Acyl carrier protein, which ferries intermediates in bacterial fatty acid synthesis, posed a mixed chemical problem: a small hydrophobic strip ringed by aspartates and glutamates. A binder had to cover the strip without burying those negative charges unpaired.

Target sequence: MDVLETVKEIIAEELMLDEDEVTAEATFDDLGADSLDIVEIVMAFEDEFDVEIPDEDAEEIQTVQDAVDYINDLL

Starting minibinder, 77 residues: SLEGLEREHFREEQRLAREVHHLTEAGRPEEADAAIDRLVAHRKKYAPESLRDKSYRYYRRVLSPADVEKIARRLNQ

In silico complex, binder last:
């Protein structure tokens, strides 16, 4: 089960953070992401996990754990 | 590698599209239009066909509908 670690790696790379800074409880806002960053992160998730994330679902993804839960439900 | 090259091209498209977004939001339409031309030129020269759908998903999410329409028209010229 690598979904959490993969999600953390993607977010850390997109936001130029150390993976240690990306906690499951953090919101994207907590991590310093602006609206364009969030679009790019969601698209990186789509590519990595080979899924599509509709905009309405992406709006409900606010924390790192929310992203992990969403992706796990699709897999 | 091909994966590295595709990633590099897409990152450059993101940078150019961000520039269009910020110029449109700042009310600087002549500069936004010039940035659209640079994005179109980059795509015509470097972007592989496999990237096209991903690029348009990105444009639709970050750019105004008017700017996306301009990009589409100029790519077809």
């Amino acid at each position: 089960m690598d979904v959490l670690e993969t999600v953390k790696e993607i977010i850390a790379e997109e936001l130029m953070l150390d993976e240690d800074e990306v906690t499951a409880e953090a919101t994207f806002d907590d991590l310093g992401a602006d609206s364009l960053d969030i679009v790019e992160i969601v698209m990186a998730f789509e590519d990595e996990f080979d899924v599509e994330i509709p905009d309405e679902d992406a709006e409900e993804i606010q924390t790192v754990q929310d992203a992990v839960d969403y992706i796990n439900d699709l897999l | 590698s091909l994966e590295g090259l595709e990633r590099e091209h897409f990152r450059e498209e993101q940078r150019l599209a961000r520039e269009v977004h910020h110029l449109t939001e700042a009310g600087r339409p002549e500069e936004a239009d010039a940035a659209i031309d640079r994005l179109v030129a980059h795509r015509k020269k470097y972007a592989p066909e496999s990237l096209r759908d991903k690029s348009y998903r990105y444009y639709r999410r970050v750019l105004s509908p008017a700017d996306v329409e301009k990009i589409a028209r100029r790519l077809n010229q």

All structures and binding outcomes here were computed, not measured. The starting design faced the target with helices 1 and 3, and each variant was made by editing the incumbent, the best binder so far.

## Variant 1

Given R7Y + Q14H, the variant was expected to fall far short of the incumbent in binding. On helix 1, R7 had formed a salt bridge with target E13, and Q14 had rested against target E40. The variant could not be placed reliably; losing the arginine's charge may have contributed.

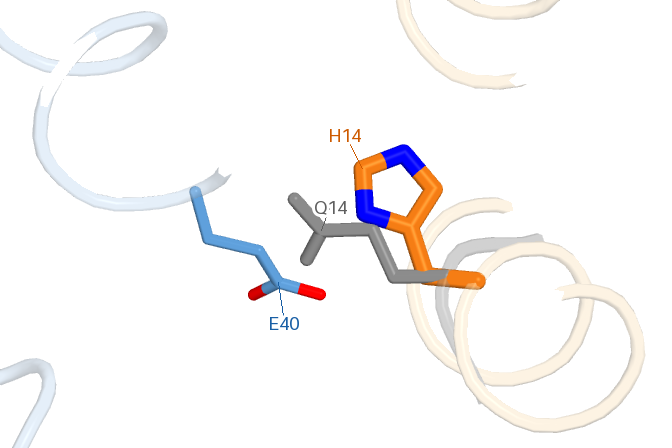
Q14H beside target E40, with the old side chain gray, the new one orange and the target's residues blue. Dashes in these pictures mark polar contacts in a single prediction; the discussion ignores those that don't recur across predictions.

## Variant 2

Swapping in R18N + V62M was predicted to leave a far weaker binder. R18 on helix 1 had paired with target D37 and E40, while V62 on helix 3 had touched target L36 and V39. No dependable pose emerged. Short, neutral asparagine probably could not replace those salt bridges, though methionine's bulk may also have mattered.

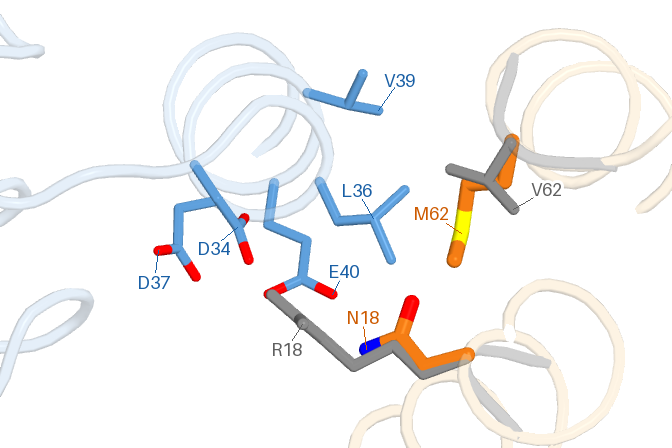
R18N + V62M laid onto the earlier pose, near target D34, L36, D37, V39 and E40.

## Variant 3

Our model estimated that R43S + Y58F boosted binding, and both edits were carried forward. On helix 3, F58 kept the tyrosine's packing against target V39, E40 and M43 but gave up its hydrogen bond to E40, suggesting that the hydroxyl was dispensable. Binder position 43 on helix 2 made no lasting contact either way, and neither edit was tested alone.

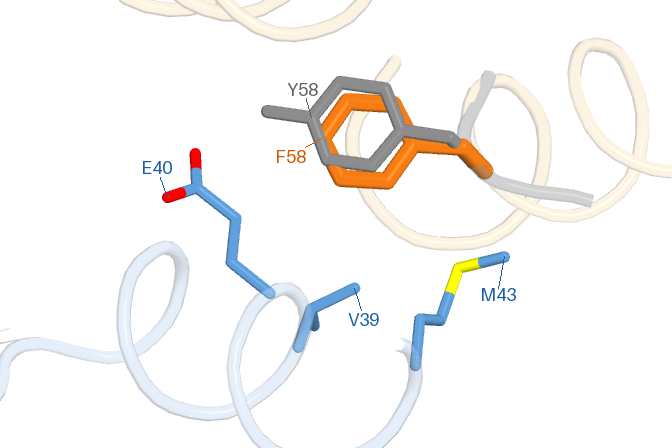
Y58F against target V39, E40 and M43.

## Variant 4

E8R + K54W was flagged in prediction as probably far looser than the incumbent. On helix 3, K54 had only grazed target M43 and D47; tryptophan packed against the first and hydrogen-bonded to the second. Binder position 8 stayed out of contact. Elsewhere, binder L2 lost its backbone hydrogen bond to target D47, and binder R11 its salt bridge to target E14.

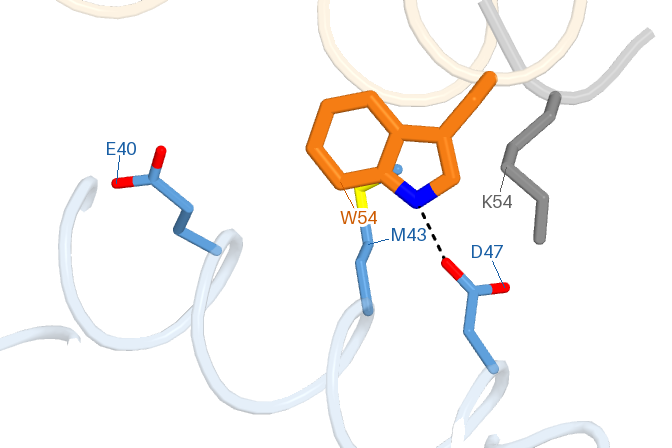
K54W near target E40, M43 and D47.

## Variant 5

R15A + I36L versus the incumbent in predicted binding: a large advantage to the incumbent. Neither binder position, on helices 1 and 2 respectively, held a target contact before or after, so contacts did not explain the drop.

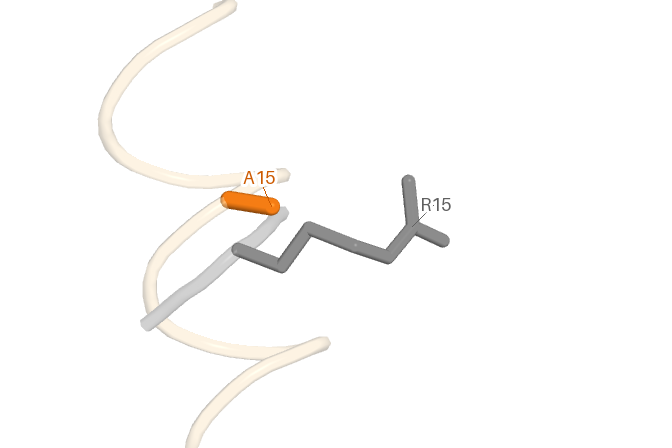
R15A, with no target residue close enough to draw.

## Variant 6

Under A26G + S50G + K54W, modelled binding was severely impaired. W54 again engaged target M43 and D47, and the same binder L2 and R11 contacts disappeared. The other two sites lay off the interface, but flexible glycines may have destabilized helices 1 and 3.

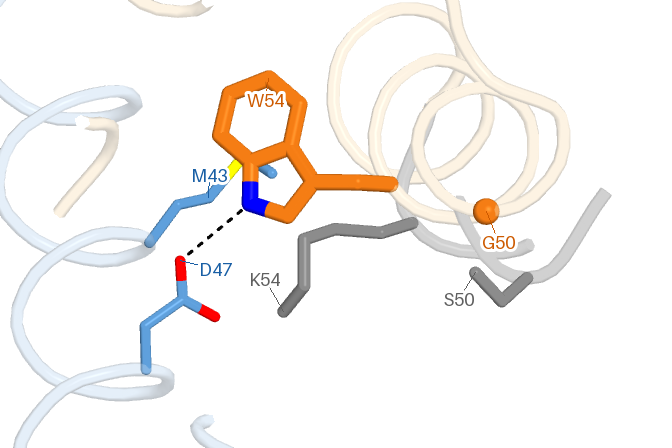
K54W + S50G, with target M43 and D47.

## Variant 7

Given I36L + K54W, the variant was expected to fall short of the incumbent in binding. W54 lay against target M43, E46 and D47, where lysine had made little contact, and binder position 36 remained uninvolved. More packing did not make this pair an improvement.

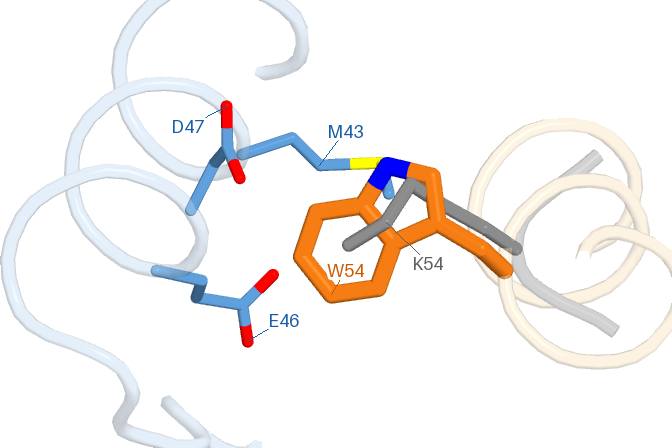
K54W beside target M43, E46 and D47.

## Variant 8

Swapping in R18L + K54E + R61Y left a far weaker binder in prediction, with no trustworthy pose. R18 had paired with target D34, D37 and E40, and R61 on helix 3 with target E46 and D55. Removing both arginines while placing glutamate near target D47 plausibly spoiled the charge match.

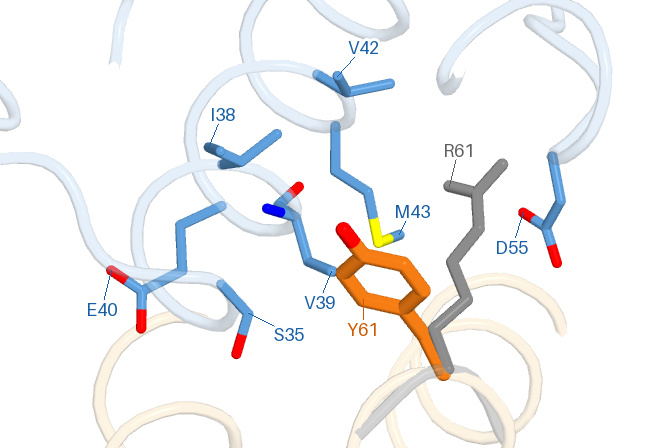
R61Y laid onto the earlier pose, near target residues including V39, M43 and D55.

## Variant 9

Our model estimated that E13F + H21Y, both on helix 1, greatly diminished binding. Y21 touched target L36 as histidine had, and binder position 13 made no steady contact. Binder R60 gained a salt bridge to target D55, but binder L2 and R61 lost contact with target D47 and M43, respectively. Neither edit could be singled out.

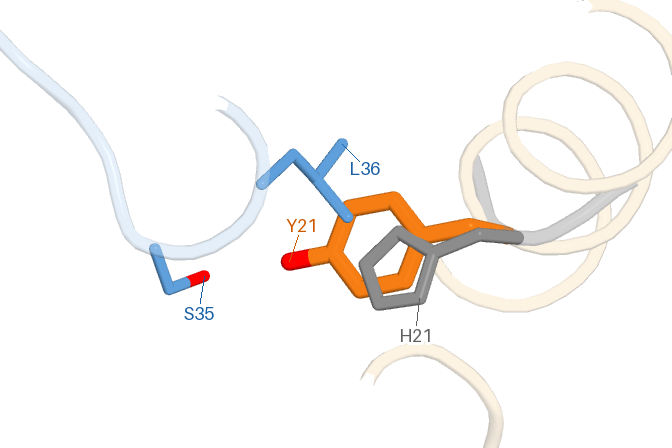
H21Y beside target S35 and L36.

## Variant 10

E13H + K54W was flagged in prediction as probably tighter than the incumbent, and both edits were kept. W54 packed against target M43; binder Q14 gained a hydrogen bond to target E40, and binder R57 a salt bridge to target D47. Binder H13 made no steady contact, though shedding a negative charge may have suited the acidic target.

The L2 and R11 contacts lost in variants 4 and 6 vanished here too, so those losses alone could not explain the earlier setbacks. How K54W fared apparently depended on its accompanying edits.

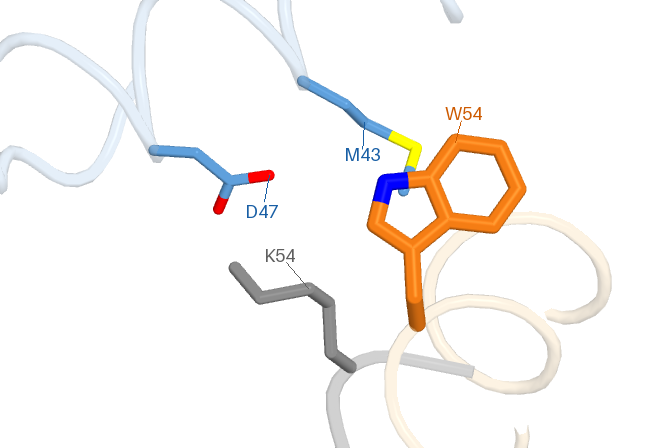
K54W next to target M43 and D47.

## Variant 11

R15A + E25V versus the incumbent in computed binding: the incumbent led by a wide margin. Neither helix 1 position engaged the target before or after. Both variants containing R15A fared badly, hinting at a role for R15 in overall charge or helix stability, but the edit was never isolated.

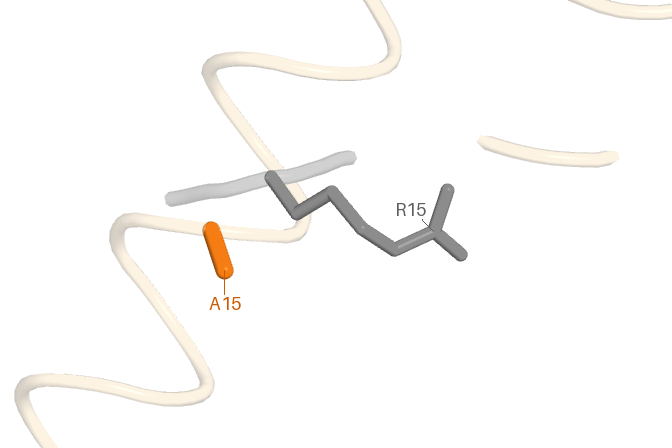
R15A, with no target residue within drawing range.

## Variant 12

Under R57Y + R61H, predicted binding was heavily impaired, and the pose became uncertain. Both helix 3 arginines had lain against target M43 and between them paired with target E46, D47 and D55. The replacement rings probably lacked the reach and charge to do both jobs.

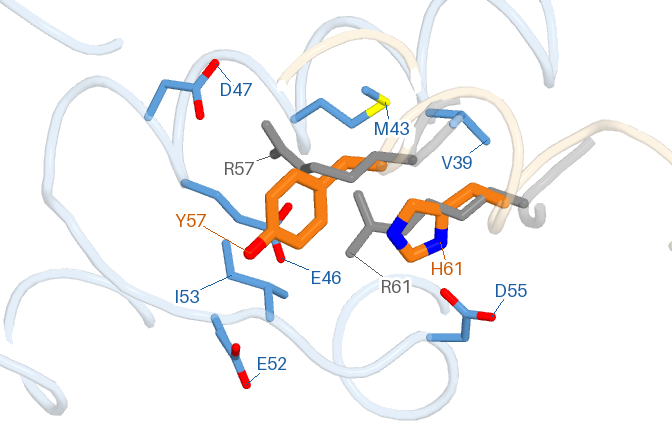
R57Y + R61H near target residues including M43, E46, D47 and D55.

## Variant 13

Given A17V + T24V + L51Y, the variant was expected to trail the incumbent in binding. None of these positions, on helices 1 and 3, held a target contact in either design, leaving the decline unexplained.

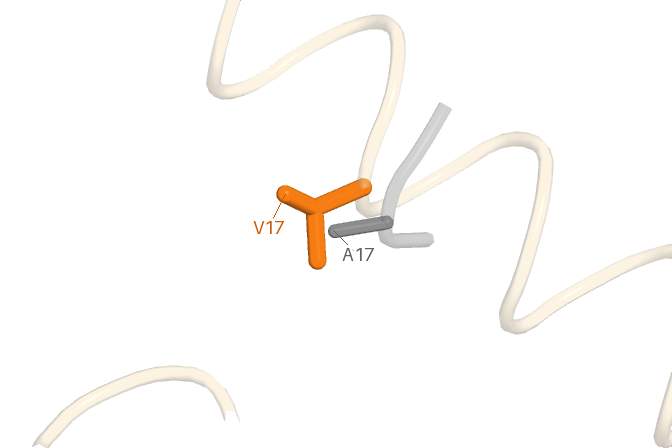
A17V, with no target residue near enough to show.

## Variant 14

Swapping in T24V + S50G + K70R was predicted to leave a stronger binder, which became the incumbent. The sites, on helices 1, 3 and 4, made no steady target contacts before or after, so the effect was presumably indirect. At target E13, binder R7 gained packing, and binder R11 gained a salt bridge and a hydrogen bond to the backbone. Binder R61 lost its packing against target M43.

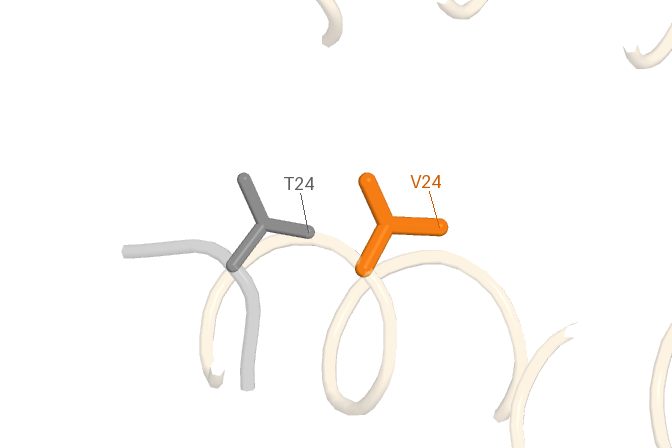
T24V, with no target residue close enough to draw.

## Variant 15

Our model estimated that R11H + R61H sharply diminished binding, and it found no reliable pose. R11 had held target E13, while R61 had reached target E46, D55 and the I53 backbone. Histidine, shorter and mostly neutral, likely could not sustain these links.

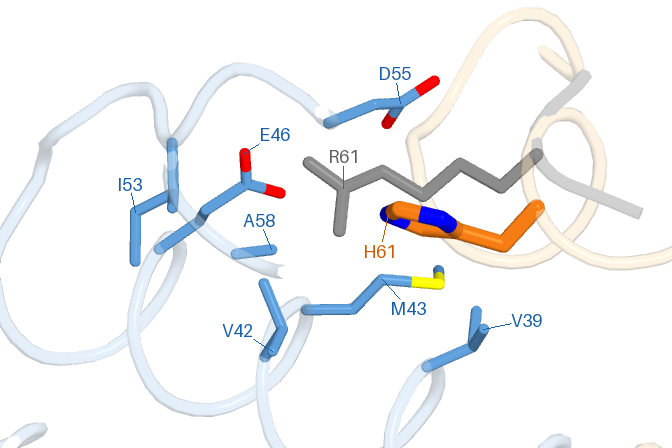
R61H laid onto the earlier pose, near target residues including V39, E46, I53 and D55.

## Variant 16

R7N + R11V was flagged in prediction as probably much looser than the incumbent. Both arginines had formed salt bridges with target E13, and neither replacement kept a contact. Binder Q14 also let go of target E14, and binder W54 of target E40, suggesting that the pair had steadied the wider interface.

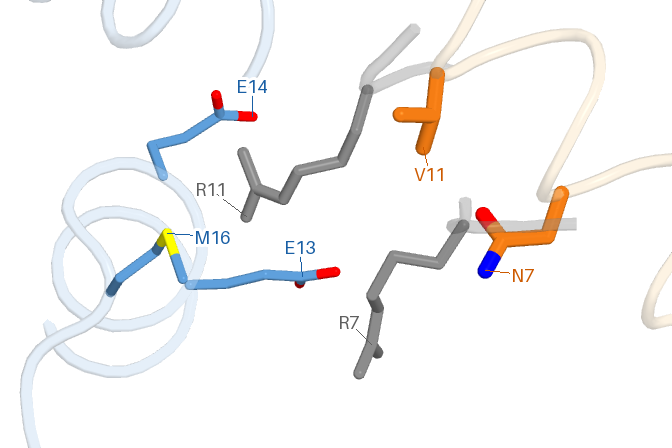
R7N + R11V near target E13, E14 and M16.

## Variant 17

Q14K + R18F + H21E versus the incumbent in predicted binding: a large advantage to the incumbent. K14 gained salt bridges to target E14 and E40, but F18 lost the arginine's bridges to target D34, D37 and E40. F18 and E21 both still touched target L36. The lysine apparently could not offset a lost arginine and an added acid.

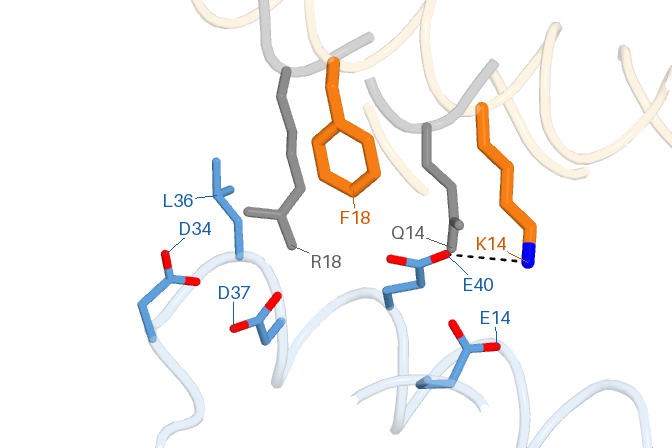
Q14K + R18F near target E14, D34, L36, D37 and E40.

## Variant 18

Under R11N + R57K, modelled binding was greatly impaired. N11 lost hold of target E13. K57 merely brushed target M43, without the arginine's hydrogen bond to that backbone or its salt bridges to target E46 and D47. Positive charge alone seemed insufficient to preserve those contacts.

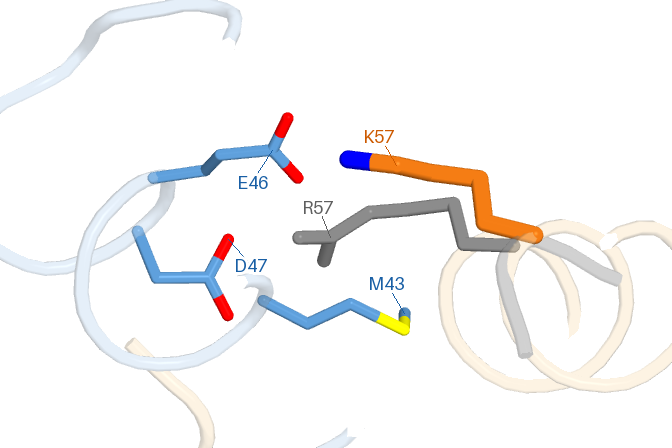
R57K beside target M43, E46 and D47.

## Variant 19

Given H21F + F58D, the variant was expected to fall far below the incumbent in binding, and its placement was unresolved. F58 had covered target L36, V39, E40 and M43, with binder H21 also touching target L36. Aspartate likely both uncovered the hydrophobic strip and repelled nearby acids, though H21F may have contributed.

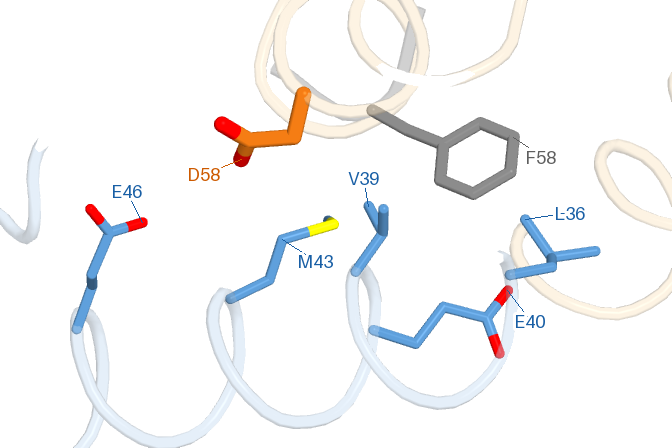
F58D near target L36, V39, E40, M43 and E46.

## What the predictions favored

The best design was variant 14, carrying E13H + T24V + R43S + S50G + K54W + Y58F + K70R. It was predicted to bind far better than the start, with a confidently modelled interface.

Final sequence: SLEGLEREHFREHQRLAREVHHLVEAGRPEEADAAIDRLVAHSKKYAPEGLRDWSYRFYRRVLSPADVERIARRLNQ

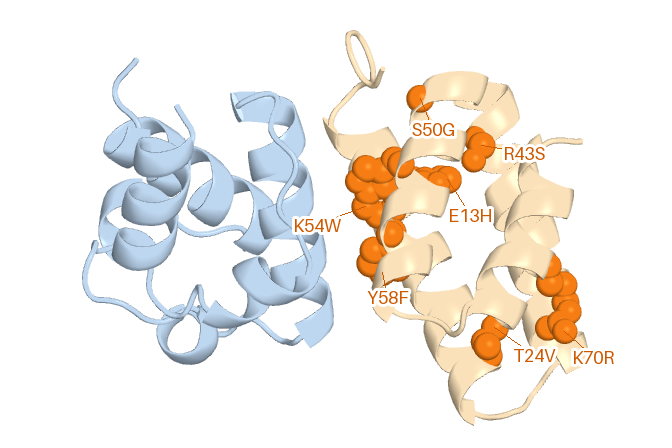
The final complex, with the target pale blue, the binder pale orange and side chains that differ from the start as orange spheres.

The predictions favored a nonpolar center bordered by arginines. Binder F58 and V62 covered the strip formed by target L36, V39 and M43, flanked by binder H21 and W54, although the tryptophan succeeded only alongside E13H. Around them, binder R7 and R11 met target E13; binder R18 met target D34, D37 and E40; and binder R57 and R61 together met target E46, D47 and D55. Binder Q14 added a neutral hydrogen bond to target E14.

Because edits always came in groups, individual roles remained inferences. Still, every variant that replaced one of those five arginines was predicted to bind far worse. The predictions favored keeping their length and charge, retaining an aromatic ring at binder position 58, and avoiding new acids on the binding face. They also argued against treating positions outside the interface as free to change, since edits there shifted predicted binding in both directions.